Designing a minibinder against a bacterial pyrimidine/purine nucleoside phosphorylase

The site on this enzyme poses a mixed chemical problem. Its strands and loops present aromatic rings, small polar groups and charges close together, so a helical binder has to cover greasy surface without leaving polar atoms stranded. Every effect on binding described here is a computed judgement of a predicted structure, and neither structures nor outcomes are measured.

Target sequence: MSQTASPERFDQVSVLARANVYFGGGVVSHTVLFADGSKKTLGIVFPGTYSFDTKAPERMEVTAGALEVELPGAERRTYPAGTFFDVPGDAVFTIAVSGEPAQYVCSYL

Starting binder: NSLSPEEEARLLRKLPSGLADLMIELEKERKKYASPEVVHRIFKAVVRRFSKSQTAEAALEVYEKFRKLVERYRRLGGGGNEEEDLALFPPPPQ

The two are predicted to dock like this:
């Protein structure tokens, strides 16, 4: 079982004021910029099933609720809060929520 | 031809699940004749355009084009020309 590494609070960061809105509001995130030039997104996933594509590899850390996830070549698996999964670059993956909204931190690898 | 805000929200919530089902179906139908690489590129193009759709009209347009492509695979055992298939899903505007 994967464990999250992200803190509950990010200090001394810039947050882009415009949200990233997907599926007309089914998934919403804000981009956070760090002093070292890296970025993360902090997001909320409302009930539904959503597919995304990646360019670079990404780490998805679940911070609230749970995500049902289908990764390339893998069986569907549930990731509760406190766990994470990695998505390969140049891939398509699917996430789903059937109850309470889930929340995540996405890091770019 | 326009939907109420509530009808639009309902459709936007349902279409993503329907799109995921169509991707499963295309993967099933391509096995004999279509290159996995071509189908993967189609999936990426469809997903990228669909996830950025902000109105029911835009989302439905992508969904219906993809549904028709999947139906053609079902009927004919394969898609058309790779370039023609990908052209159905141009990159979203900047």
């Amino acid at each position: 079982m994967s464990q999250t590494a992200s803190p509950e609070r990010f200090d001394q960061v810039s947050v882009l004021a415009r949200a990233n809105v997907y599926f007309g509001g089914g998934v919403v995130s804000h981009t956070v910029l760090f002093a070292d030039g890296s970025k993360k997104t902090l997001g909320i996933v409302f009930p539904g099933t959503y597919s995304f594509d990646t360019k670079a590899p990404e780490r998805m850390e679940v911070t609230a609720g749970a995500l049902e996830v289908e990764l390339p070549g893998a069986e569907r698996r549930t990731y509760p809060a406190g766990t994470f999964f990695d998505v390969p670059g140049d891939a398509v993956f699917t996430i789903a929520v059937s109850g309470e909204p889930a929340q995540y931190v996405c890091s770019y690898l | 031809n326009s939907l109420s805000p509530e009808e639009e929200a309902r459709l936007l919530r349902k279409l993503p699940s329907g799109l995921a089902d169509l991707m499963i179906e295309l993967e099933k139908e391509r096995k004999k004749y279509a290159s996995p690489e071509v189908v993967h590129r189609i999936f990426k193009a469809v997903v990228r355009r669909f996830s950025k759709s902000q109105t029911a009209e835009a989302a439905l347009e992508v969904y219906e084009k993809f549904r028709k492509l999947v139906e053609r695979y079902r009927r004919l055992g394969g898609g058309g020309n790779e370039e023609e298939d990908l052209a159905l899903f141009p990159p979203p505007p900047q």

In the starting model, binder P16 on helix 1 rests against target F23 and Y50, while helix 2 stretches from target D90 to F23. All edits are in the binder. Each mutant is compared with the parent sequence, the best design up to that point.

1. The first mutant changes H to R at position 40, F to W at 50 and K to L at 52, and it ranks worse. In the parent sequence, these helix 2 residues respectively hydrogen-bond to the target's D90 backbone, lie against its F23 and graze its Y22. The model cannot place the mutant reliably, so its new contacts are unknown and no single edit can be blamed.

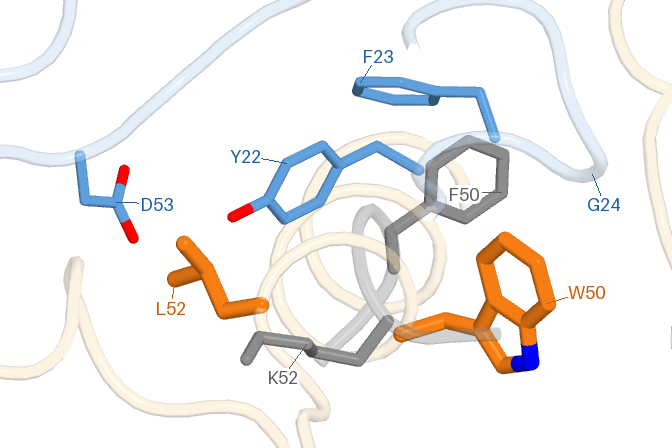
Binder F to W at position 50 and K to L at 52 near target Y22, F23, G24 and D53, with old side chains gray, new ones orange and target residues blue. These views use one predicted model apiece and draw its polar contacts as dashes; a bond that most other predictions lack is treated as absent in the text.

2. With K to N at position 44, R to W at 48 and S to R at 51, the modelled interaction gets much weaker. Binder K44 and R48 form salt bridges with target D90 and D53 respectively, which neutral replacements cannot do. That is a plausible cause, though binder S51 also sits against target F23, and no dependable pose emerges to separate the effects.

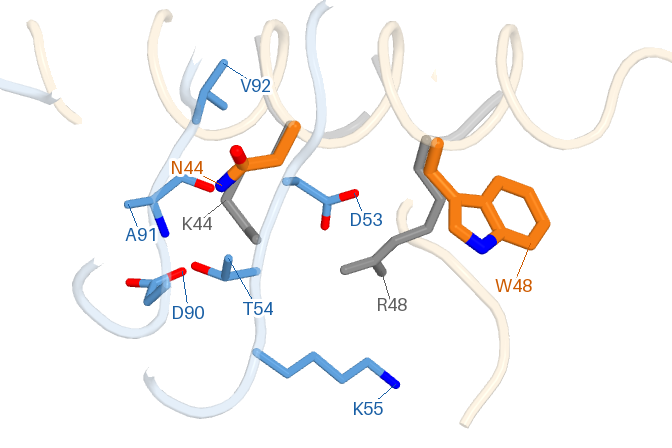
K to N at position 44 and R to W at 48, overlaid on the parent pose near target D53 and D90.

3. Changing S to Q at position 17, V to L at 47 and S to Y at 53 is predicted to weaken binding greatly. The binder's two serines only brush the target, whereas V47 nestles against target S51, F52 and D53. All the replacements are larger, so crowding is possible, but the mutant's placement is too uncertain to tell.

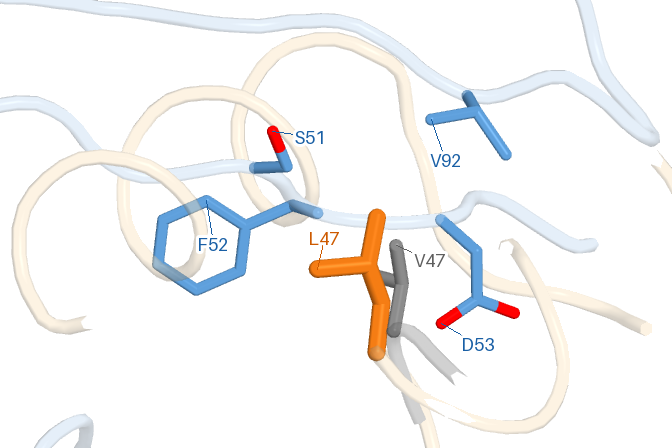
V to L at position 47, overlaid on the parent pose near target S51, F52, D53 and V92.

4. A to Y at position 20, V to Y at 47 and S to A at 51 give a mutant that ranks far worse. Binder A20 lies lightly against target T49 and S51. The binding geometry is unresolved, but valine at 47 has again given way to something bigger, which may not fit against the target strand.

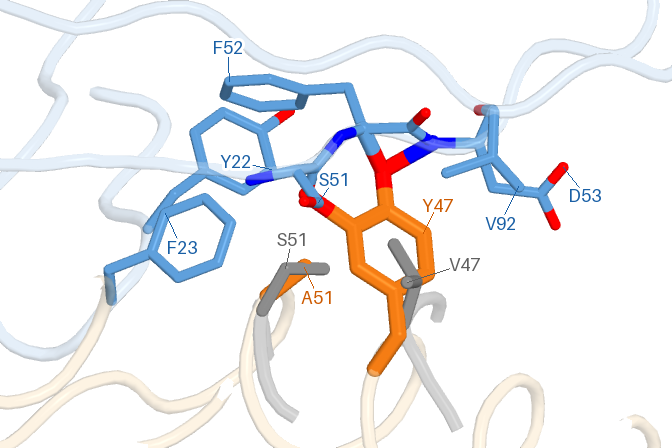
V to Y at position 47 and S to A at 51 near target F23, S51, F52 and D53.

5. The mutant with P to L at position 16 and R to K at 48 is much less likely to bind, by the model. Proline's compact ring packs on target F23 and Y50. Lysine keeps the charge that pairs with target D53, though it lacks arginine's reach and flat end group. Without a trustworthy pose, either edit could be responsible.

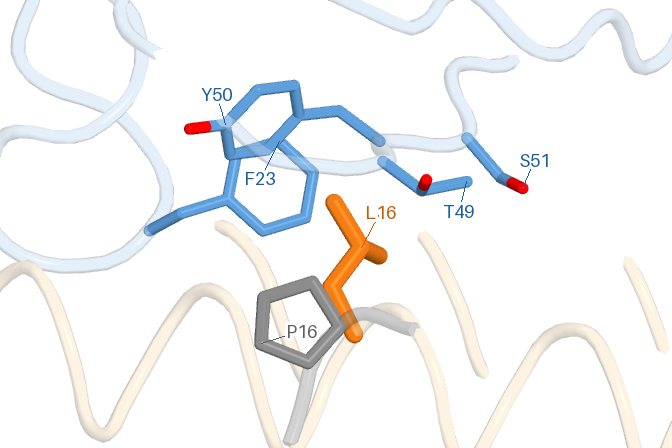
P to L at position 16, overlaid on the parent pose near target F23 and Y50.

6. L to F at position 12 and K to P at 44 weaken the modelled interaction. Binder L12 only skims target F23 and G24, while K44 pairs with target D90 and lies on V92. Proline removes that charge and tends to disrupt a helix, making it the likelier culprit, although the model settles on no clear complex.

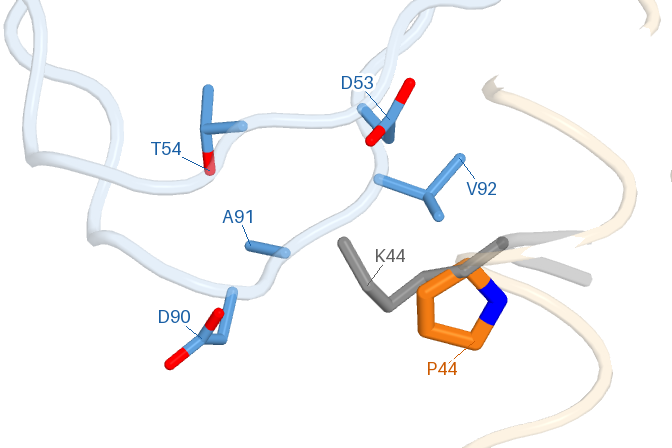
K to P at position 44 near target D53, D90 and V92.

7. This mutant combines L to P at position 12, F to M at 43 and S to R at 51, and ranks much worse. Binder F43 makes glancing contact with target V92, and binder S51 shares a backbone hydrogen bond with target F23. A long arginine might hinder that close approach, or proline might distort helix 1. The uncertain pose leaves both open.

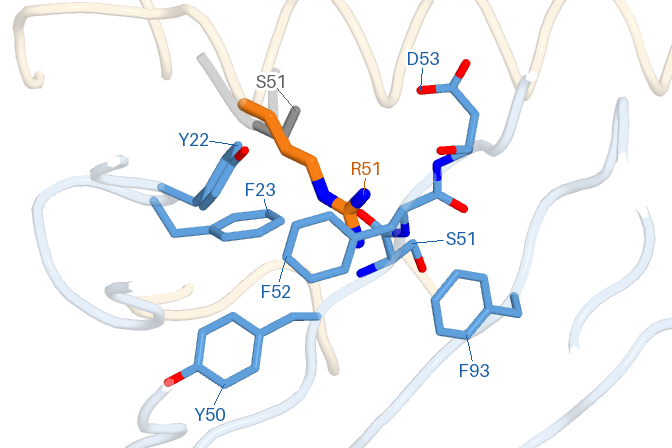
S to R at position 51, overlaid on the parent pose near target Y22, F23 and F52.

8. After P to M at position 16, S to H at 17 and K to Y at 52, predicted binding is far weaker, with no reliable placement. The old residues at 17 and 52 hardly reach target T49 and Y22. As in mutant 5, a longer greasy side chain replaces the proline beside target F23, again alongside other edits.

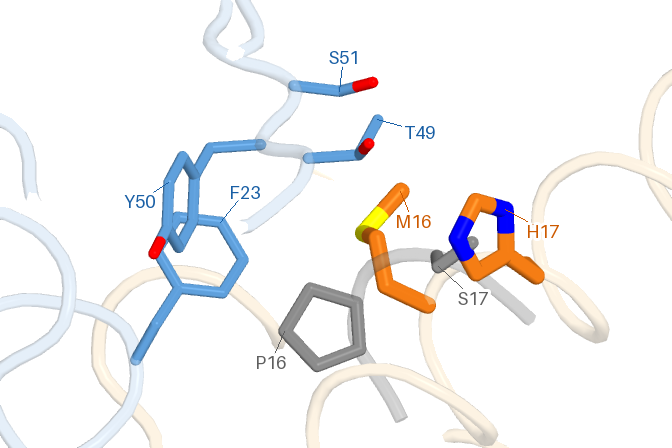
P to M at position 16 and S to H at 17 near target F23, T49 and Y50.

9. S to H at position 17, F to Y at 50 and S to W at 51 leave the design much less likely to bind, by the model. Binder F50 and S51 both press on target F23. An added hydroxyl and a bulky indole could upset that fit, but the model gives no firm pose to check.

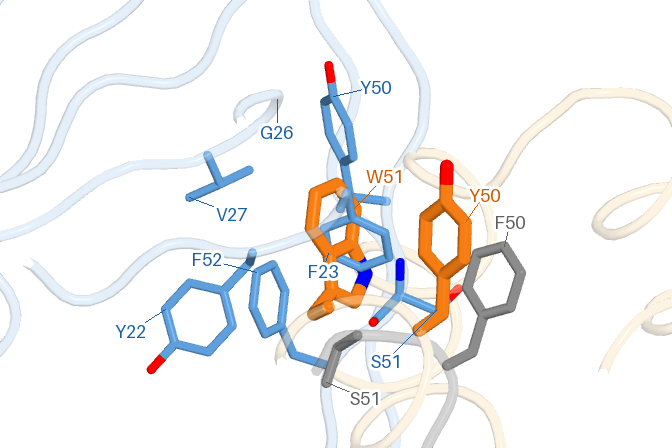
F to Y at position 50 and S to W at 51, overlaid on the parent pose near target Y22, F23 and Y50.

10. P to H at position 16, A to M at 20 and A to S at 56 are predicted to strengthen binding greatly. Where proline lay on target F23 and Y50, histidine packs on target T49 and S51 and hydrogen-bonds to the latter. Binder M20 only grazes target S51, and position 56 stays out of contact. Helix 2 adjusts too: K44 gains target D53, V47 gains target V92, and H40 shifts its packing from target A91 to D90. A polar ring plausibly suits these hydroxyl-bearing neighbours, but its contribution is not isolated. All three edits enter the parent sequence.

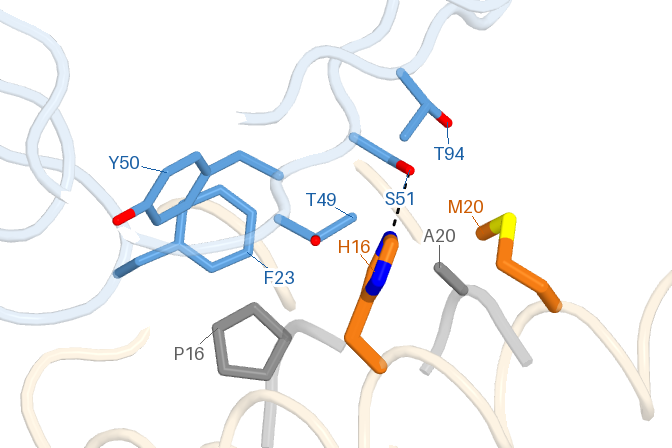
P to H at position 16 and A to M at 20 near target F23, T49, Y50 and S51.

11. With F to Y at position 43 and S to L at 51, the mutant ranks far worse and cannot be placed with confidence. In the updated parent sequence, F43 packs on target V92, and S51 on target F23 and F52. Every replacement at 51, including small alanine, has come in a losing mutant, so bulk alone may not be the explanation.

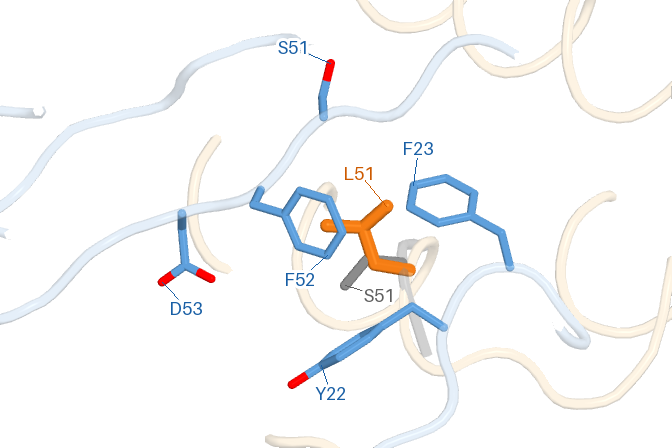
S to L at position 51, overlaid on the parent pose near target F23 and F52.

12. The modelled interaction gets much weaker with S to E at position 2, E to R at 37 and F to Y at 43. Positions 2 and 37 have no lasting target contact before or after. Tyrosine loses the packing that phenylalanine had on target V92, perhaps because its hydroxyl is poorly suited to that nonpolar spot.

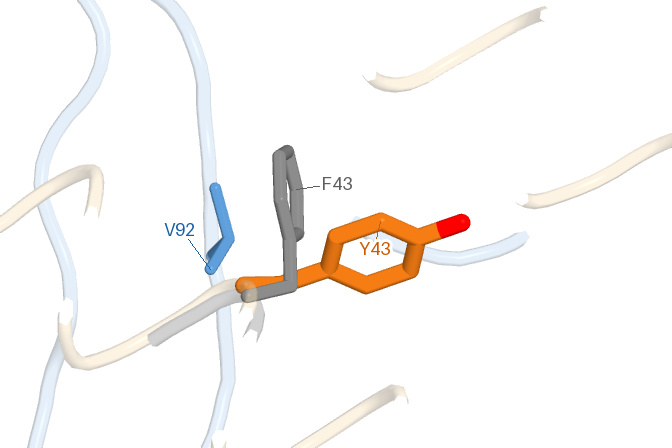
F to Y at position 43 near target V92.

13. E to R at position 37 and F to Y at 43 return, now with L to I at 60, and again the mutant ranks far worse. This time Y43 does pack on target V92, and the other two stay clear of the target, so the contacts do not explain the loss. Tyrosine is common to mutants 11 to 13, which makes it suspect, though it never appears alone.

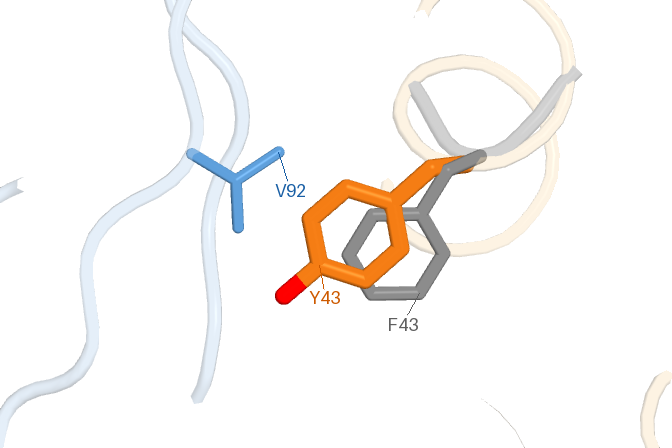
F to Y at position 43 beside target V92.

14. L to R at position 22, R to F at 30 and K to R at 44 make a design that is more likely to bind, by the model. Arginine 44 keeps lysine's links to target D90 and the T54 backbone, adding a salt bridge to target D53 and packing on V92. Positions 22 and 30 do not engage the target, yet helix 1 changes its contacts: L12 now meets target G24, and R13 meets target G25 and G26. Binder H16 lets go of target T49 and its hydrogen bond to target S51, and H40 stops packing on target D90. Any of the edits may account for the gain, and all are carried forward.

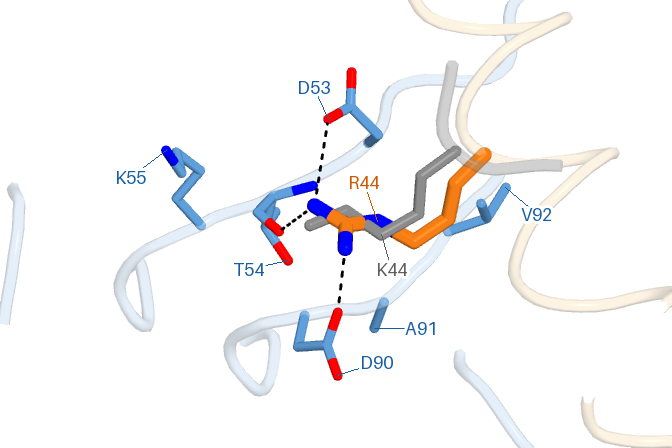
K to R at position 44 near target D53, T54, D90 and V92.

15. N to D at position 81 and P to E at 91 leave predicted binding about the same. Both sit in binder loop regions without steady target contact, before or after, so the added negative charges have no evident partner. The parent sequence stays as it is.

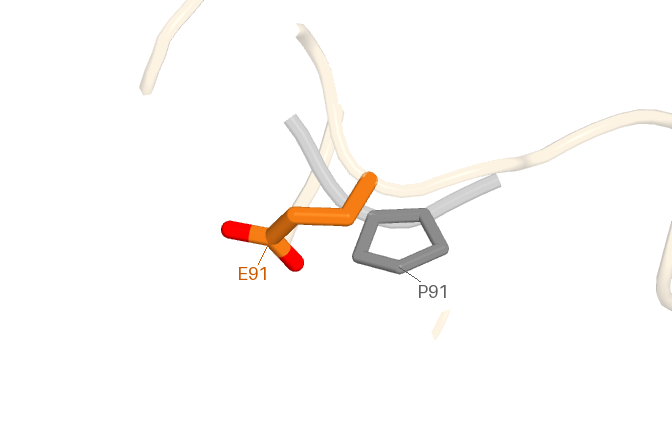
P to E at position 91, with no target residue close enough to be drawn.

16. R to K at position 44 and S to T at 53 strengthen the modelled interaction. Lysine retains arginine's contacts, including the salt bridges to target D53 and D90, and threonine retains the backbone hydrogen bond to target G24. Binder R48 actually loses its salt bridge to target D53 and comes near the like-charged target K55. The contacts thus do not explain the gain, but they suggest that position 44 needs a long cation rather than arginine specifically. Both edits are kept.

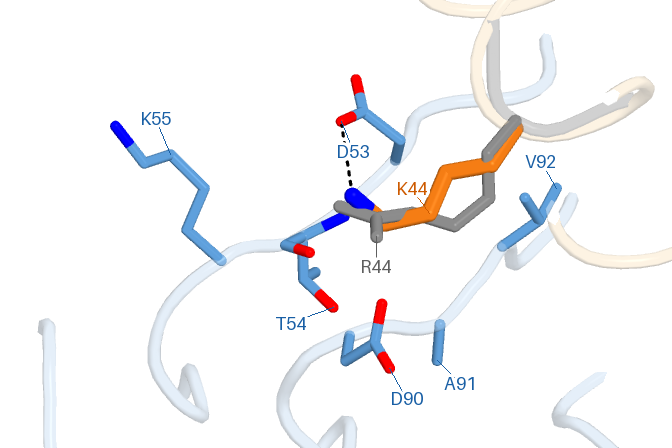
R to K at position 44 near target D53, T54, K55 and D90.

17. H to I at position 16 and K to I at 52 are predicted to weaken binding sharply. In the parent sequence, H16 now packs on target F23 and K52 on target Y22. Isoleucine branches close to the backbone and may match these rings less well than a flat histidine or flexible lysine, although no credible pose is available to show it.

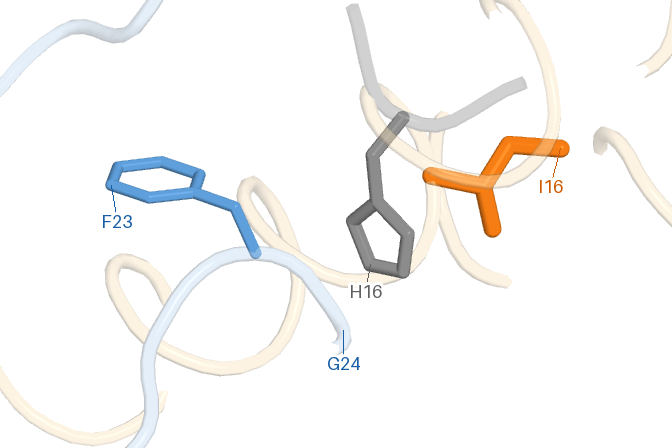
H to I at position 16 near target F23 and G24.

The best design overall is mutant 16, which ranks far better than the start and has a confidently predicted interface. It carries H16, M20, R22, F30, T53 and S56, with the original lysine restored at 44.

Final binder: NSLSPEEEARLLRKLHSGLMDRMIELEKEFKKYASPEVVHRIFKAVVRRFSKTQTSEAALEVYEKFRKLVERYRRLGGGGNEEEDLALFPPPPQ

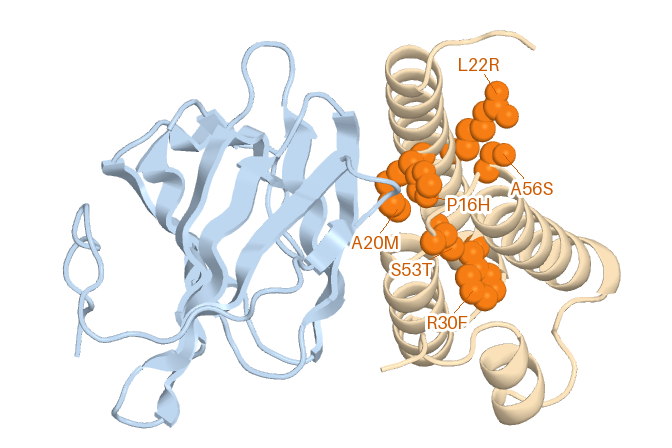
The final complex, with the target pale blue, the binder pale orange and side chains that differ from the start as orange spheres.

The predictions favor a binder anchored at both the acidic and the aromatic ends of this site. At the acidic end, they favor a long positive side chain at binder position 44, bridging target D53 and D90. Nearby, binder H40 hydrogen-bonds to the target's D90 backbone, nonpolar F43 covers target V92, and compact V47 fits against target S51 and F52.

At the aromatic end, they favor surrounding target F23 with the binder's H16 and F50 rings and its small S51. Binder S51, T53 and Q54 hydrogen-bond to the target backbone at F23, G24 and V21 respectively, while K52 rests on target Y22. Helix 1 extends the interface, with M20 lying along target T49 to S51, and S17 and D21 hydrogen-bonding to target T49.

The predictions disfavor aliphatic replacements at binder position 16, tyrosine at 43, loss of charge at 44, larger residues at 47 and every tested substitute at 50 and 51. Because these edits always come with others, each is a caution rather than a separately established effect.